# A nanobody at the strands and loops of a cytochrome P450

The starting design is a 120-residue nanobody that sits across a set of strands and a neighbouring loop in a cytochrome P450 from Cyanobacteriota. Its poses and binding outcomes are all computer predictions, with nothing measured.

Target sequence: MFQDPTQGAIAPTHSPAPLPEHNYEYGRHMLFGTLSFVQITIKLLHKLNYAEPNDWSRPLPTGQPNEVMAILTKKVRID

Starting nanobody: QVQLQESGGGLVQPGGSLRLSCAASGSVSRNNIMGWYRQTPGNQRELVATIFFNGRIYYADSLKGRFTISRENAENTVYLQMNSLKPEDTAIYYCKYIKFGGGRDYYDYWGQGTQVTVSS

Structure prediction before any mutation:
């Protein structure tokens, strides 16, 4: 279950501690593809207000030719 | 910080087998990639195998069928089973751990290496 309470914007002030007033769940997206595919998909998800580009990890080569991956960890509010 | 402890290297005859182990400790996380690289003198480290936290595995093409990477459930330990060893497999084998920070950055951690020597 994914939630973005600020339309994909993540407040820059909370890198370490959870905010305890609401119930949250965490999930992970792994995005595999060519570098171009991964970059275009991240841009599309930004246009859809799903996630900021900088919330994704830098592309990491997977070990397969012409393949990278990026990971997005999302915190979603469930209540 | 993540600490890596490799073991299982040594001297083996051609055609033999070895099993390498790498245990990760310290500030480990479930969101990780672990793997094995090897290095011969004068060359860069080359990928042998990787395993992702979701179970996805990659092998270097030249090593498929001879080497198998696996992960211990509930532990941050990976193994490399090396069969049908050849003299060209002689190298220092390094464990690698990649930790994702939750944003753009990820961090690489390397073991100190374990020597594998395939010689009669």
């Amino acid at each position: 279950m994914f939630q973005d309470p600020t339309q994909g914007a993540i407040a820059p002030t909370h890198s370490p501690a959870p905010l305890p007033e609401h119930n949250y769940e965490y999930g992970r997206h792994m995005l595999f593809g060519t570098l171009s595919f991964v970059q275009i998909t991240i841009k599309l998800l930004h246009k859809l207000n799903y996630a900021e580009p900088n919330d994704w990890s830098r592309p990491l080569p997977t070990g397969q030719p012409n393949e990278v991956m990026a990971i997005l960890t999302k915190k979603v509010r469930i209540d | 910080q993540v600490q890596l402890q490799e073991s299982g290297g040594g001297l083996v005859q051609p055609g033999g087998s070895l099993r390498l182990s790498c245990a990760a400790s310290g500030s480990v996380s479930r969101n990780n990639i672990m793997g094995w690289y090897r290095q011969t003198p004068g060359n860069q480290r080359e990928l042998v195998a990787t395993i992702f936290f979701n179970g996805r595995i990659y092998y270097a093409d030249s090593l498929k069928g001879r080497f198998t990477i696996s992960r211990e459930n509930a532990e941050n330990t990976v193994y490399l089973q090396m069969n049908s060893l050849k003299p060209e497999d002689t190298a220092i084998y390094y464990c690698k751990y990649i930790k994702f920070g939750g944003g753009r950055d990820y961090y690489d951690y390397w073991g100190q290496g374990t020597q594998v020597t395939v010689s009669s």

Numbering runs sequentially along each chain and follows no antibody scheme. The binder's CDR2 lies over the target's strand residues Arg28, Met30, Phe32, Met69 and Ile71, and reaches loop residues Thr62, Gln64 and Glu67. CDR3 follows the target's loop from Ser57 to Leu60, while CDR1 hydrogen bonds to Arg28.

Each variant is built on the running best, initially the starting design. Its substitutions are carried forward only if predicted binding improves.

## CDR2 and its surroundings

What happens with methionine in place of the binder's Tyr58, which rests on the target's Thr62 and Gln64 and hydrogen bonds to Glu67?

Result: Predicted affinity holds about level. Methionine keeps only the Gln64 contact. Elsewhere, the binder's Asn31 gains the target's Ile71 and Thr73, its Arg30 nears the like-charged Arg28, and its Tyr106 loses a hydrogen bond. These shifts may offset one another.

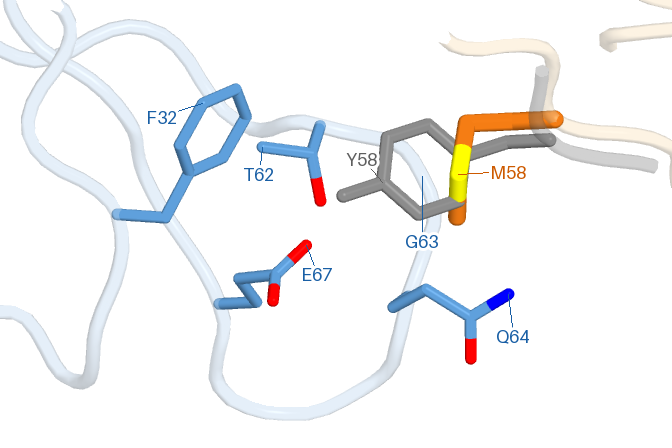
Methionine in place of Tyr58, with the old side chain gray, the new one orange and the target's Thr62, Gln64 and Glu67 blue. Throughout, dashed lines are the polar contacts of just the one model drawn; some don't hold up in repeat predictions, and the text doesn't count them.

How does tyrosine fare in place of CDR2's Phe53, which lies against the target's Arg28, Met30 and Ile71?

Result: Predicted affinity falls. Tyrosine gains a hydrogen bond to Arg28 and stays on Met30, but leaves Ile71. The lost hydrophobic contact is probably worth more than the new polar one.

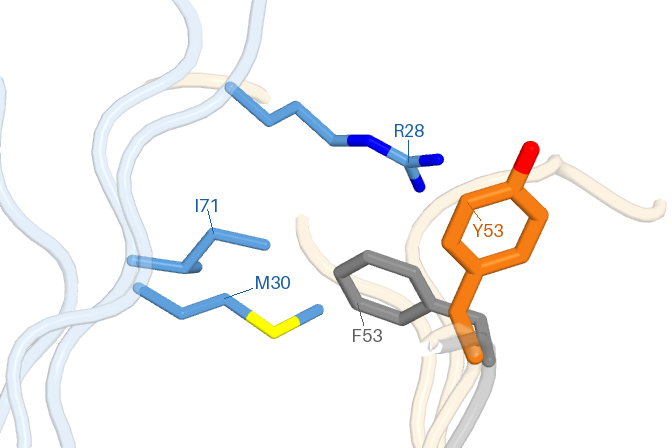
Tyrosine in place of Phe53, beside the target's Arg28, Met30 and Ile71.

What about threonine in place of the binder's Tyr58, the ring that meets the target's Thr62, Gln64 and Glu67?

Result: The substitution is predicted to be harmless, with no gain. Threonine sits against Gly63 and Gln64, suggesting that neither the ring nor its bond to Glu67 is essential.

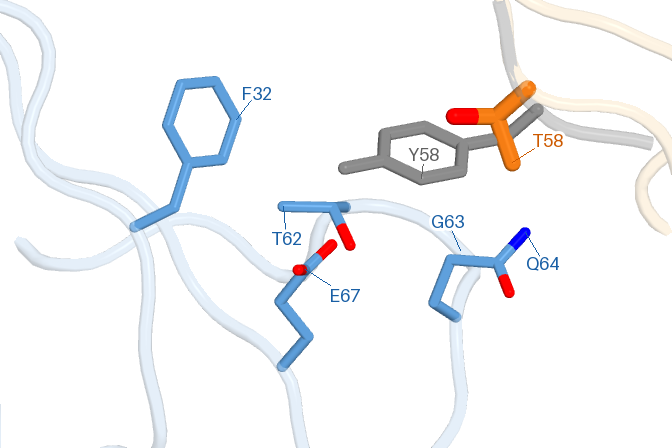
Threonine in place of Tyr58, near the target's Gly63, Gln64 and Glu67.

What comes of phenylalanine in place of that same Tyr58, with glutamate in place of CDR3's Tyr106? Tyr106 lies on the target's Arg58 and Leu60 and hydrogen bonds to Arg58 and the Pro59 backbone.

Result: Predicted affinity falls sharply, and no reliable pose emerges. Since position 58 accepts other residues, a charge beside the hydrophobic Leu60 is the likelier problem, though neither substitution is tested alone.

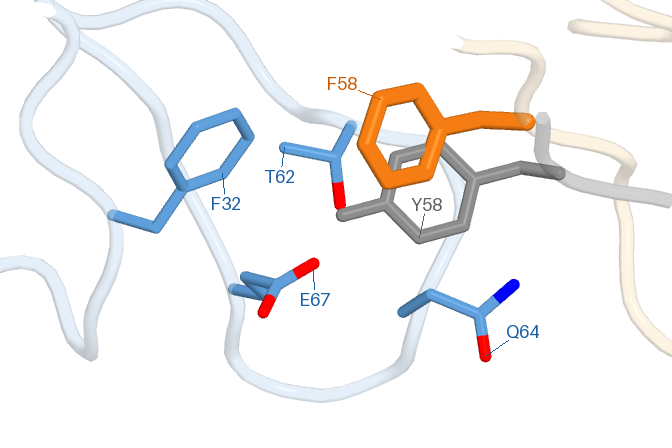
Phenylalanine in place of Tyr58, near the target's Thr62, Gln64 and Glu67.

What is the effect of isoleucine in place of CDR2's Arg56, which leans on the target's Phe32 and forms a salt bridge with Glu67?

Result: There is little change in predicted affinity. Isoleucine gives up the salt bridge but still covers Phe32, and that nonpolar contact may be enough here.

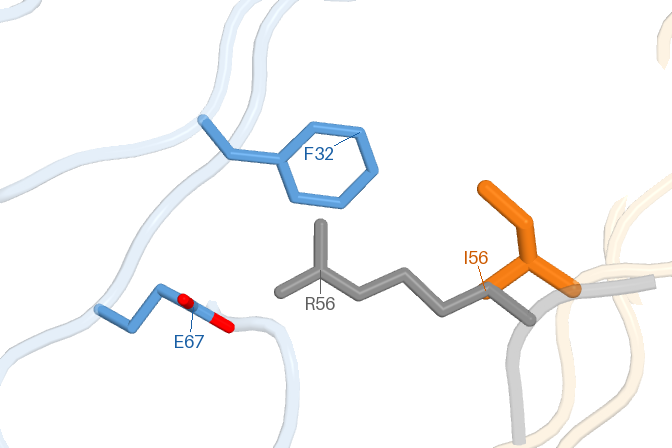
Isoleucine in place of Arg56, beside the target's Phe32 and Glu67.

## CDR3 and CDR1 along the Ser57 to Leu60 loop

How does the binder respond to proline in place of Ile33 and aspartate in place of Gly103? Ile33 grazes the target's Leu60, while Gly103 pairs backbone to backbone with Ser57.

Result: The pair is predicted to be very harmful, and the binder's placement becomes uncertain. Proline could distort CDR1, and aspartate could crowd the backbone pairing; their effects cannot be separated.

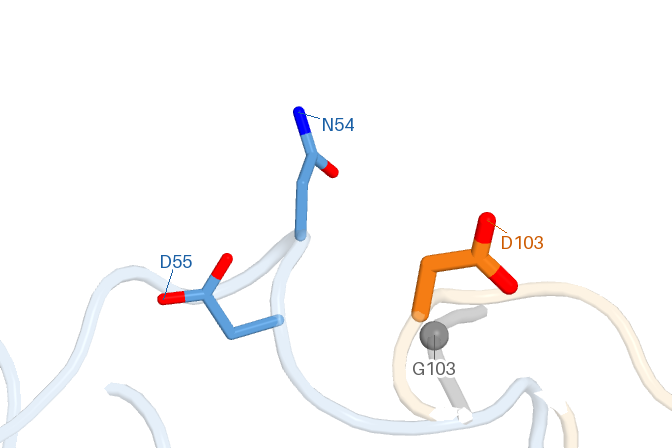
Aspartate in place of Gly103, near the target's Asn54 and Asp55.

What follows from tryptophan in place of CDR3's Phe100, which nestles against the target's Ser57, Met69 and Ile71?

Result: Predicted affinity falls. Tryptophan retains Ser57 and Ile71 and reaches Leu72 and Thr73, but loses Met69. The binder's Tyr106 also loses its hydrogen bonds to the target's Arg58 and Pro59, so the larger ring may push CDR3 out of position.

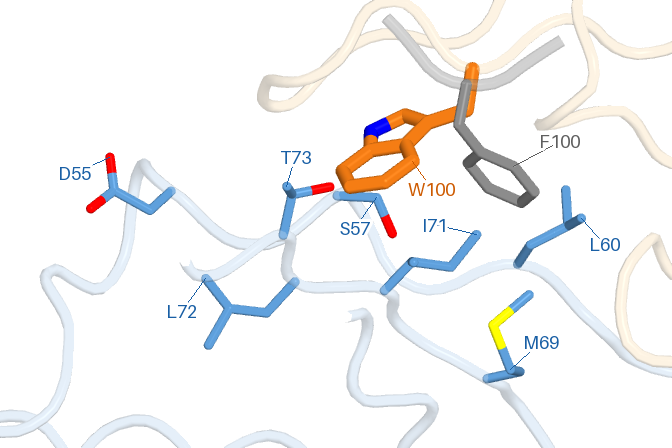
Tryptophan in place of Phe100, among the target's Ser57, Met69, Ile71, Leu72 and Thr73.

And tryptophan in place of the binder's Tyr106, which covers the target's Arg58 and Leu60 and hydrogen bonds to Arg58 and Pro59?

Result: Predicted affinity stays much the same. Tryptophan covers the same residues and trades the Pro59 bond for one to the Arg58 backbone, while the binder's Asp105 loses its salt bridge to Arg58. Either ring seems able to serve in this setting.

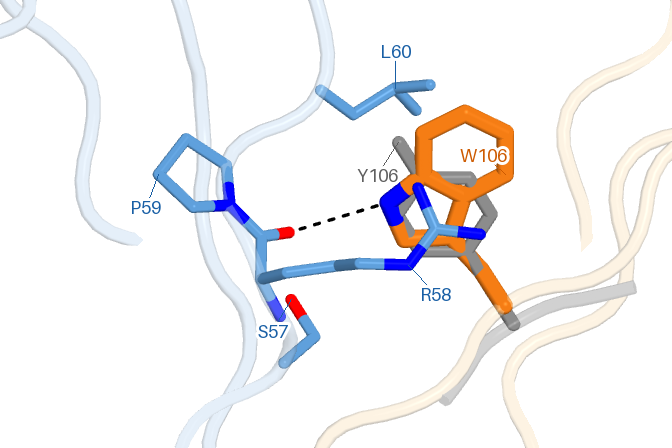
Tryptophan in place of Tyr106, against the target's Arg58, Pro59 and Leu60.

What does isoleucine do in place of the binder's Gly103, the backbone partner of the target's Ser57?

Result: On its own, this substitution is predicted to be very harmful, leaving no dependable pose. Glycine takes little room and permits unusual backbone angles, either of which may be needed for this close approach.

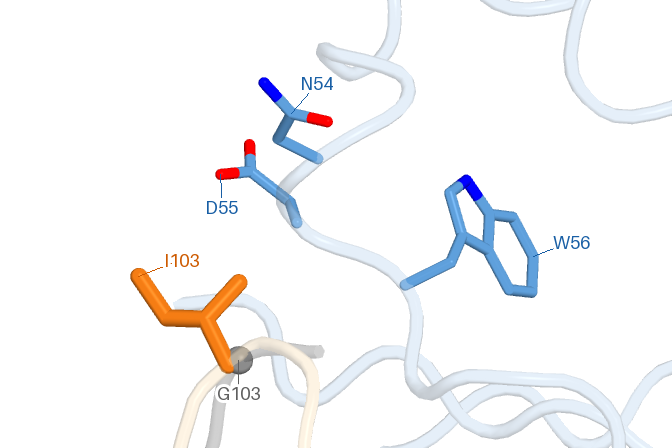
Isoleucine in place of Gly103, near the target's Asn54, Asp55 and Trp56.

How about leucine in place of CDR3's Arg104, which lies along the target's Asn54 and Arg58 and bonds backbone to backbone with Arg58?

Result: Predicted affinity drops steeply, and the complex cannot be modelled with confidence. Leucine could in principle make the same backbone bond, so arginine's length or charge probably matters among these polar residues.

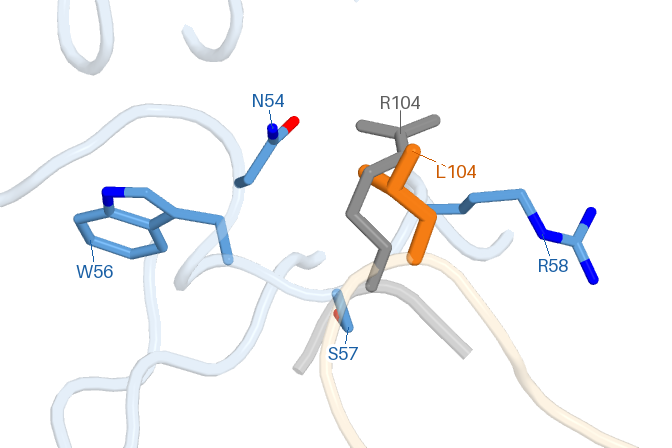
Leucine in place of Arg104, near the target's Asn54, Ser57 and Arg58.

What happens with glycine in place of the binder's Ile33 and aspartate in place of its Phe100? The first brushes the target's Leu60, and the second contacts Ser57, Met69 and Ile71.

Result: A large fall in affinity is predicted, with no trustworthy pose. Aspartate would bring charge to a hydrophobic patch and glycine might loosen CDR1, so either could be responsible.

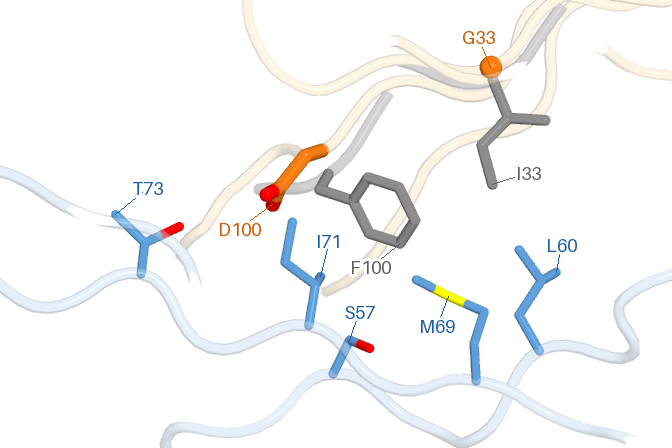
Aspartate in place of Phe100 and glycine in place of Ile33, laid onto the earlier design's pose near the target's Leu60, Met69 and Ile71.

## CDR2 beside Gly63 and Gln64

What does arginine do in place of the binder's Tyr58, given the tyrosine's contacts with the target's Thr62, Gln64 and Glu67?

Result: Predicted affinity hardly moves. The arginine touches Gln64 and forms a salt bridge with Glu67, and the backbone of the binder's Tyr59 bonds to Gln64. However, the binder's Arg56 loses its own bridge to Glu67, so the charge pairing appears merely to change hands.

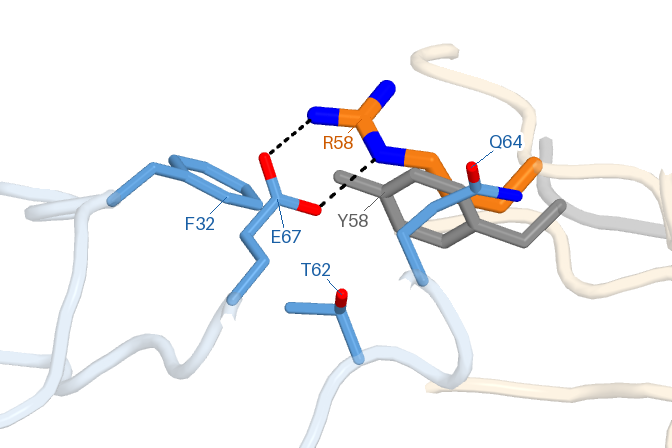
Arginine in place of Tyr58, beside the target's Gln64 and Glu67.

What does valine do in place of the binder's Tyr58, facing those same target residues, Thr62, Gln64 and Glu67?

Result: Predicted affinity rises, and this variant becomes the running best. Valine sits on Gly63 and Gln64, and the binder's Ile33 now meets the target's Met69. A compact nonpolar group may let the surfaces settle together. Threonine touches the same residues without benefit, so local contacts do not fully explain the gain.

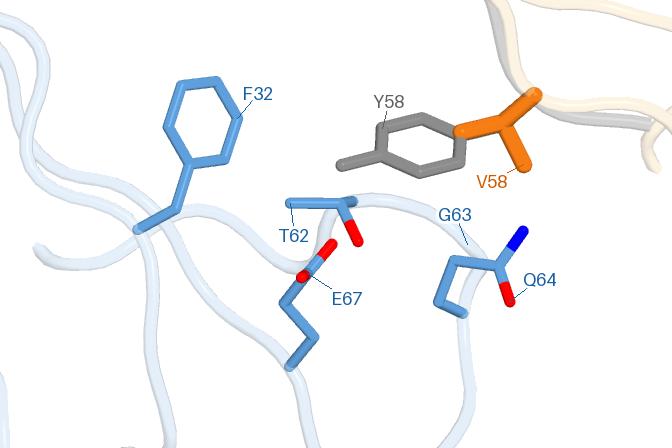
Valine in place of Tyr58, near the target's Gly63, Gln64 and Glu67.

## Around the target's Arg58

With Val58 now in the binder, what comes of serine in place of Gly103 and asparagine in place of Tyr106? Gly103 bonds to the target's Ser57, while Tyr106 covers Arg58 and Leu60 and bonds to Pro59.

Result: Together they are predicted to be very harmful, and the pose is unresolved. Even serine may be too much at position 103, but the missing ring is an equally plausible cause.

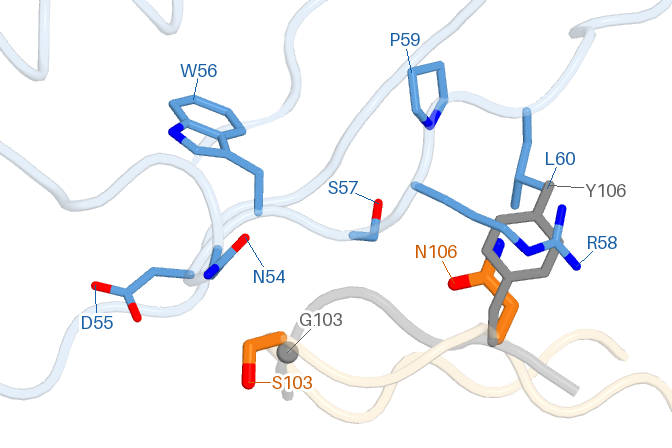
Asparagine in place of Tyr106 and serine in place of Gly103, along the target's Asn54 to Leu60.

How does the binder fare with aspartate in place of its Asn54 and glutamate in place of its Arg104? The former touches the target's Met30, and the latter the target's Asn54 and Arg58.

Result: Predicted affinity falls a long way. Aspartate stays on Met30. Glutamate keeps the target's Asn54 and the backbone bond, but no longer lies against Arg58. That loss, or a charge beside the nonpolar Met30, could be the cost.

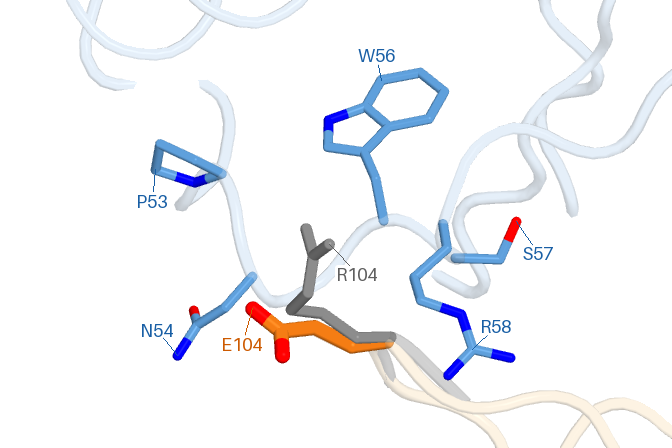
Glutamate in place of Arg104, near the target's Asn54, Ser57 and Arg58.

What about leucine in place of the binder's Arg56, with tryptophan in place of its Tyr106? Arg56 engages the target's Phe32 and Glu67, and Tyr106 engages Arg58, Pro59 and Leu60.

Result: Predicted affinity falls sharply. Leucine keeps Phe32 without the salt bridge, and tryptophan keeps Arg58 and Leu60 without the Pro59 bond. The binder's Leu47 gains the target's Gly63, while its Ile33 leaves Met69. Similar single substitutions are harmless in the starting design, and the contacts do not explain so large a drop.

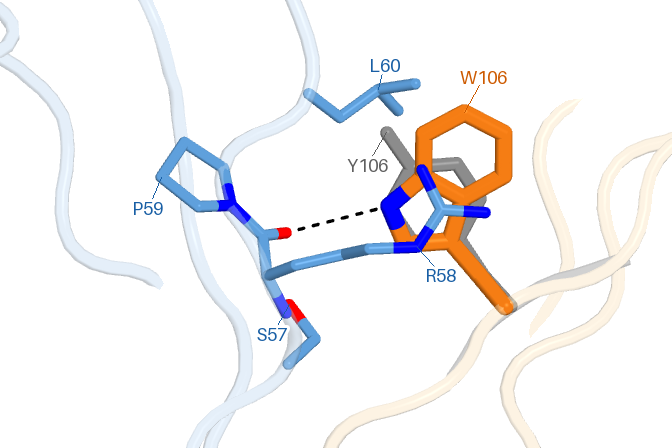
Tryptophan in place of Tyr106, beside the target's Arg58, Pro59 and Leu60.

What follows from valine in place of the binder's Ile33, now on the target's Met69, and asparagine in place of Tyr106, which covers the target's Arg58 and Leu60?

Result: The combination is predicted to be very harmful. Valine only skims Leu60 and Met69. Asparagine bonds to the Arg58 backbone but covers neither residue, and the binder's Arg104 comes close to the like-charged Arg58. Losing the ring seems the likelier cause, though it is not isolated.

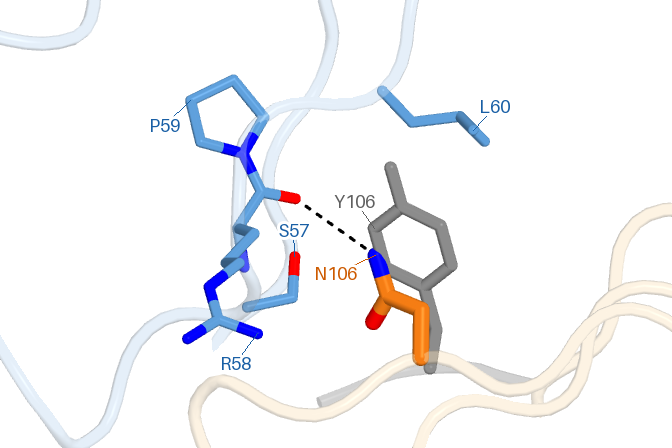
Asparagine in place of Tyr106, near the target's Arg58, Pro59 and Leu60.

## The hydrophobic surface from Leu60 to Ile71

What is the effect of valine in place of both Ile33 and Ile98 in the binder, which touch the target's Met69 and Leu60 respectively?

Result: The pair is predicted to be helpful and joins Val58 in the running best. Both valines rest on Leu60, and the binder's framework Leu47 meets the target's Gly63. Shorter side chains may seat Leu60 more snugly, though neither can be credited alone.

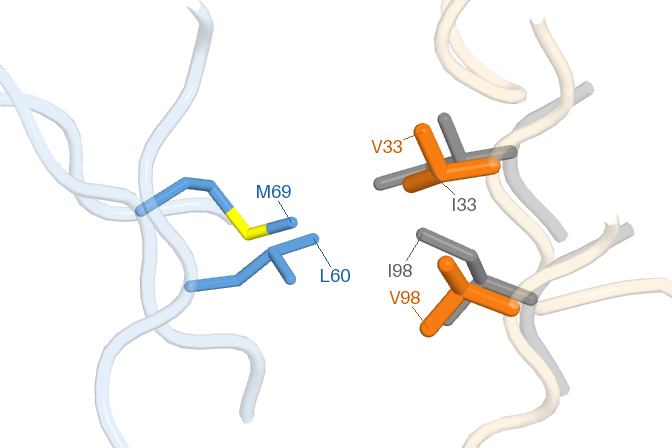
Valine in place of Ile33 and Ile98, near the target's Leu60 and Met69.

How does methionine fare in place of CDR2's Phe53, which lies against the target's Arg28, Met30 and Ile71?

Result: Predicted affinity rises, and the substitution is carried forward. Methionine touches the same residues, including the Ile71 that tyrosine loses. Its flexible nonpolar chain may fit the strands better than a rigid ring, although the contacts alone do not show why.

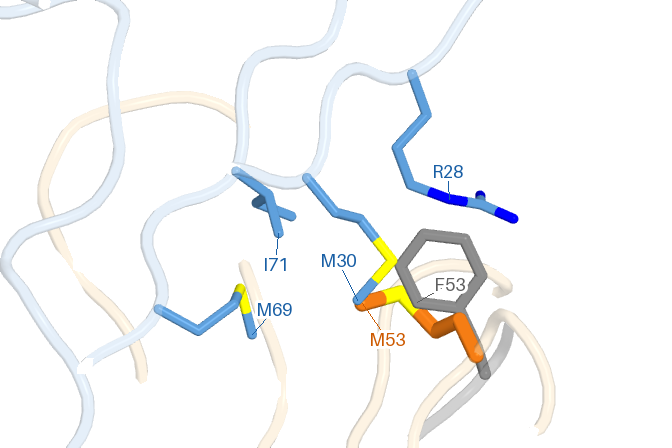
Methionine in place of Phe53, beside the target's Arg28, Met30 and Ile71.

## What this target wants from a binder

The overall best design carries Val33, Met53, Val58 and Val98. Its interface is modelled with confidence, and its predicted affinity is far above that of the starting design.

Final nanobody: QVQLQESGGGLVQPGGSLRLSCAASGSVSRNNVMGWYRQTPGNQRELVATIFMNGRIVYADSLKGRFTISRENAENTVYLQMNSLKPEDTAIYYCKYVKFGGGRDYYDYWGQGTQVTVSS

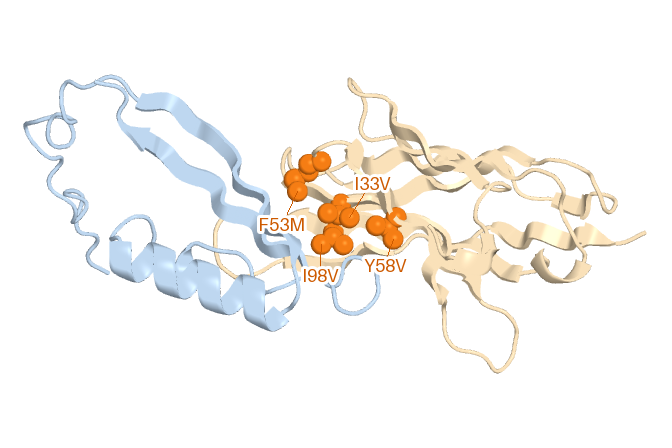
The final complex, with the target pale blue, the binder pale orange and the side chains that differ from the start as orange spheres.

The predictions favor nonpolar cover for the target's strands. The binder's Phe52, never varied, spans Met30, Phe32 and Met69. Methionine suits position 53, over Met30 and Ile71, and phenylalanine suits position 100, over Met69 and Ile71. Compact valines are favored at binder positions 33 and 98 together, against the target's Leu60, and at position 58, beside Gly63 and Gln64.

Along the target's Ser57 to Leu60 loop, the predictions favor keeping the binder's Gly103 and Arg104 with their backbone hydrogen bonds, and an aromatic ring at position 106, most safely tyrosine. Polar pairing with the target's Glu67 looks more negotiable, though Arg56 remains the cautious choice.

The predictions argue against adding a side chain at binder position 103, replacing Arg104, removing the ring at 106, enlarging the ring at 100, or giving up hydrophobic contact at 53 for a hydrogen bond. They also warn against assuming that substitutions tolerated singly will be tolerated together.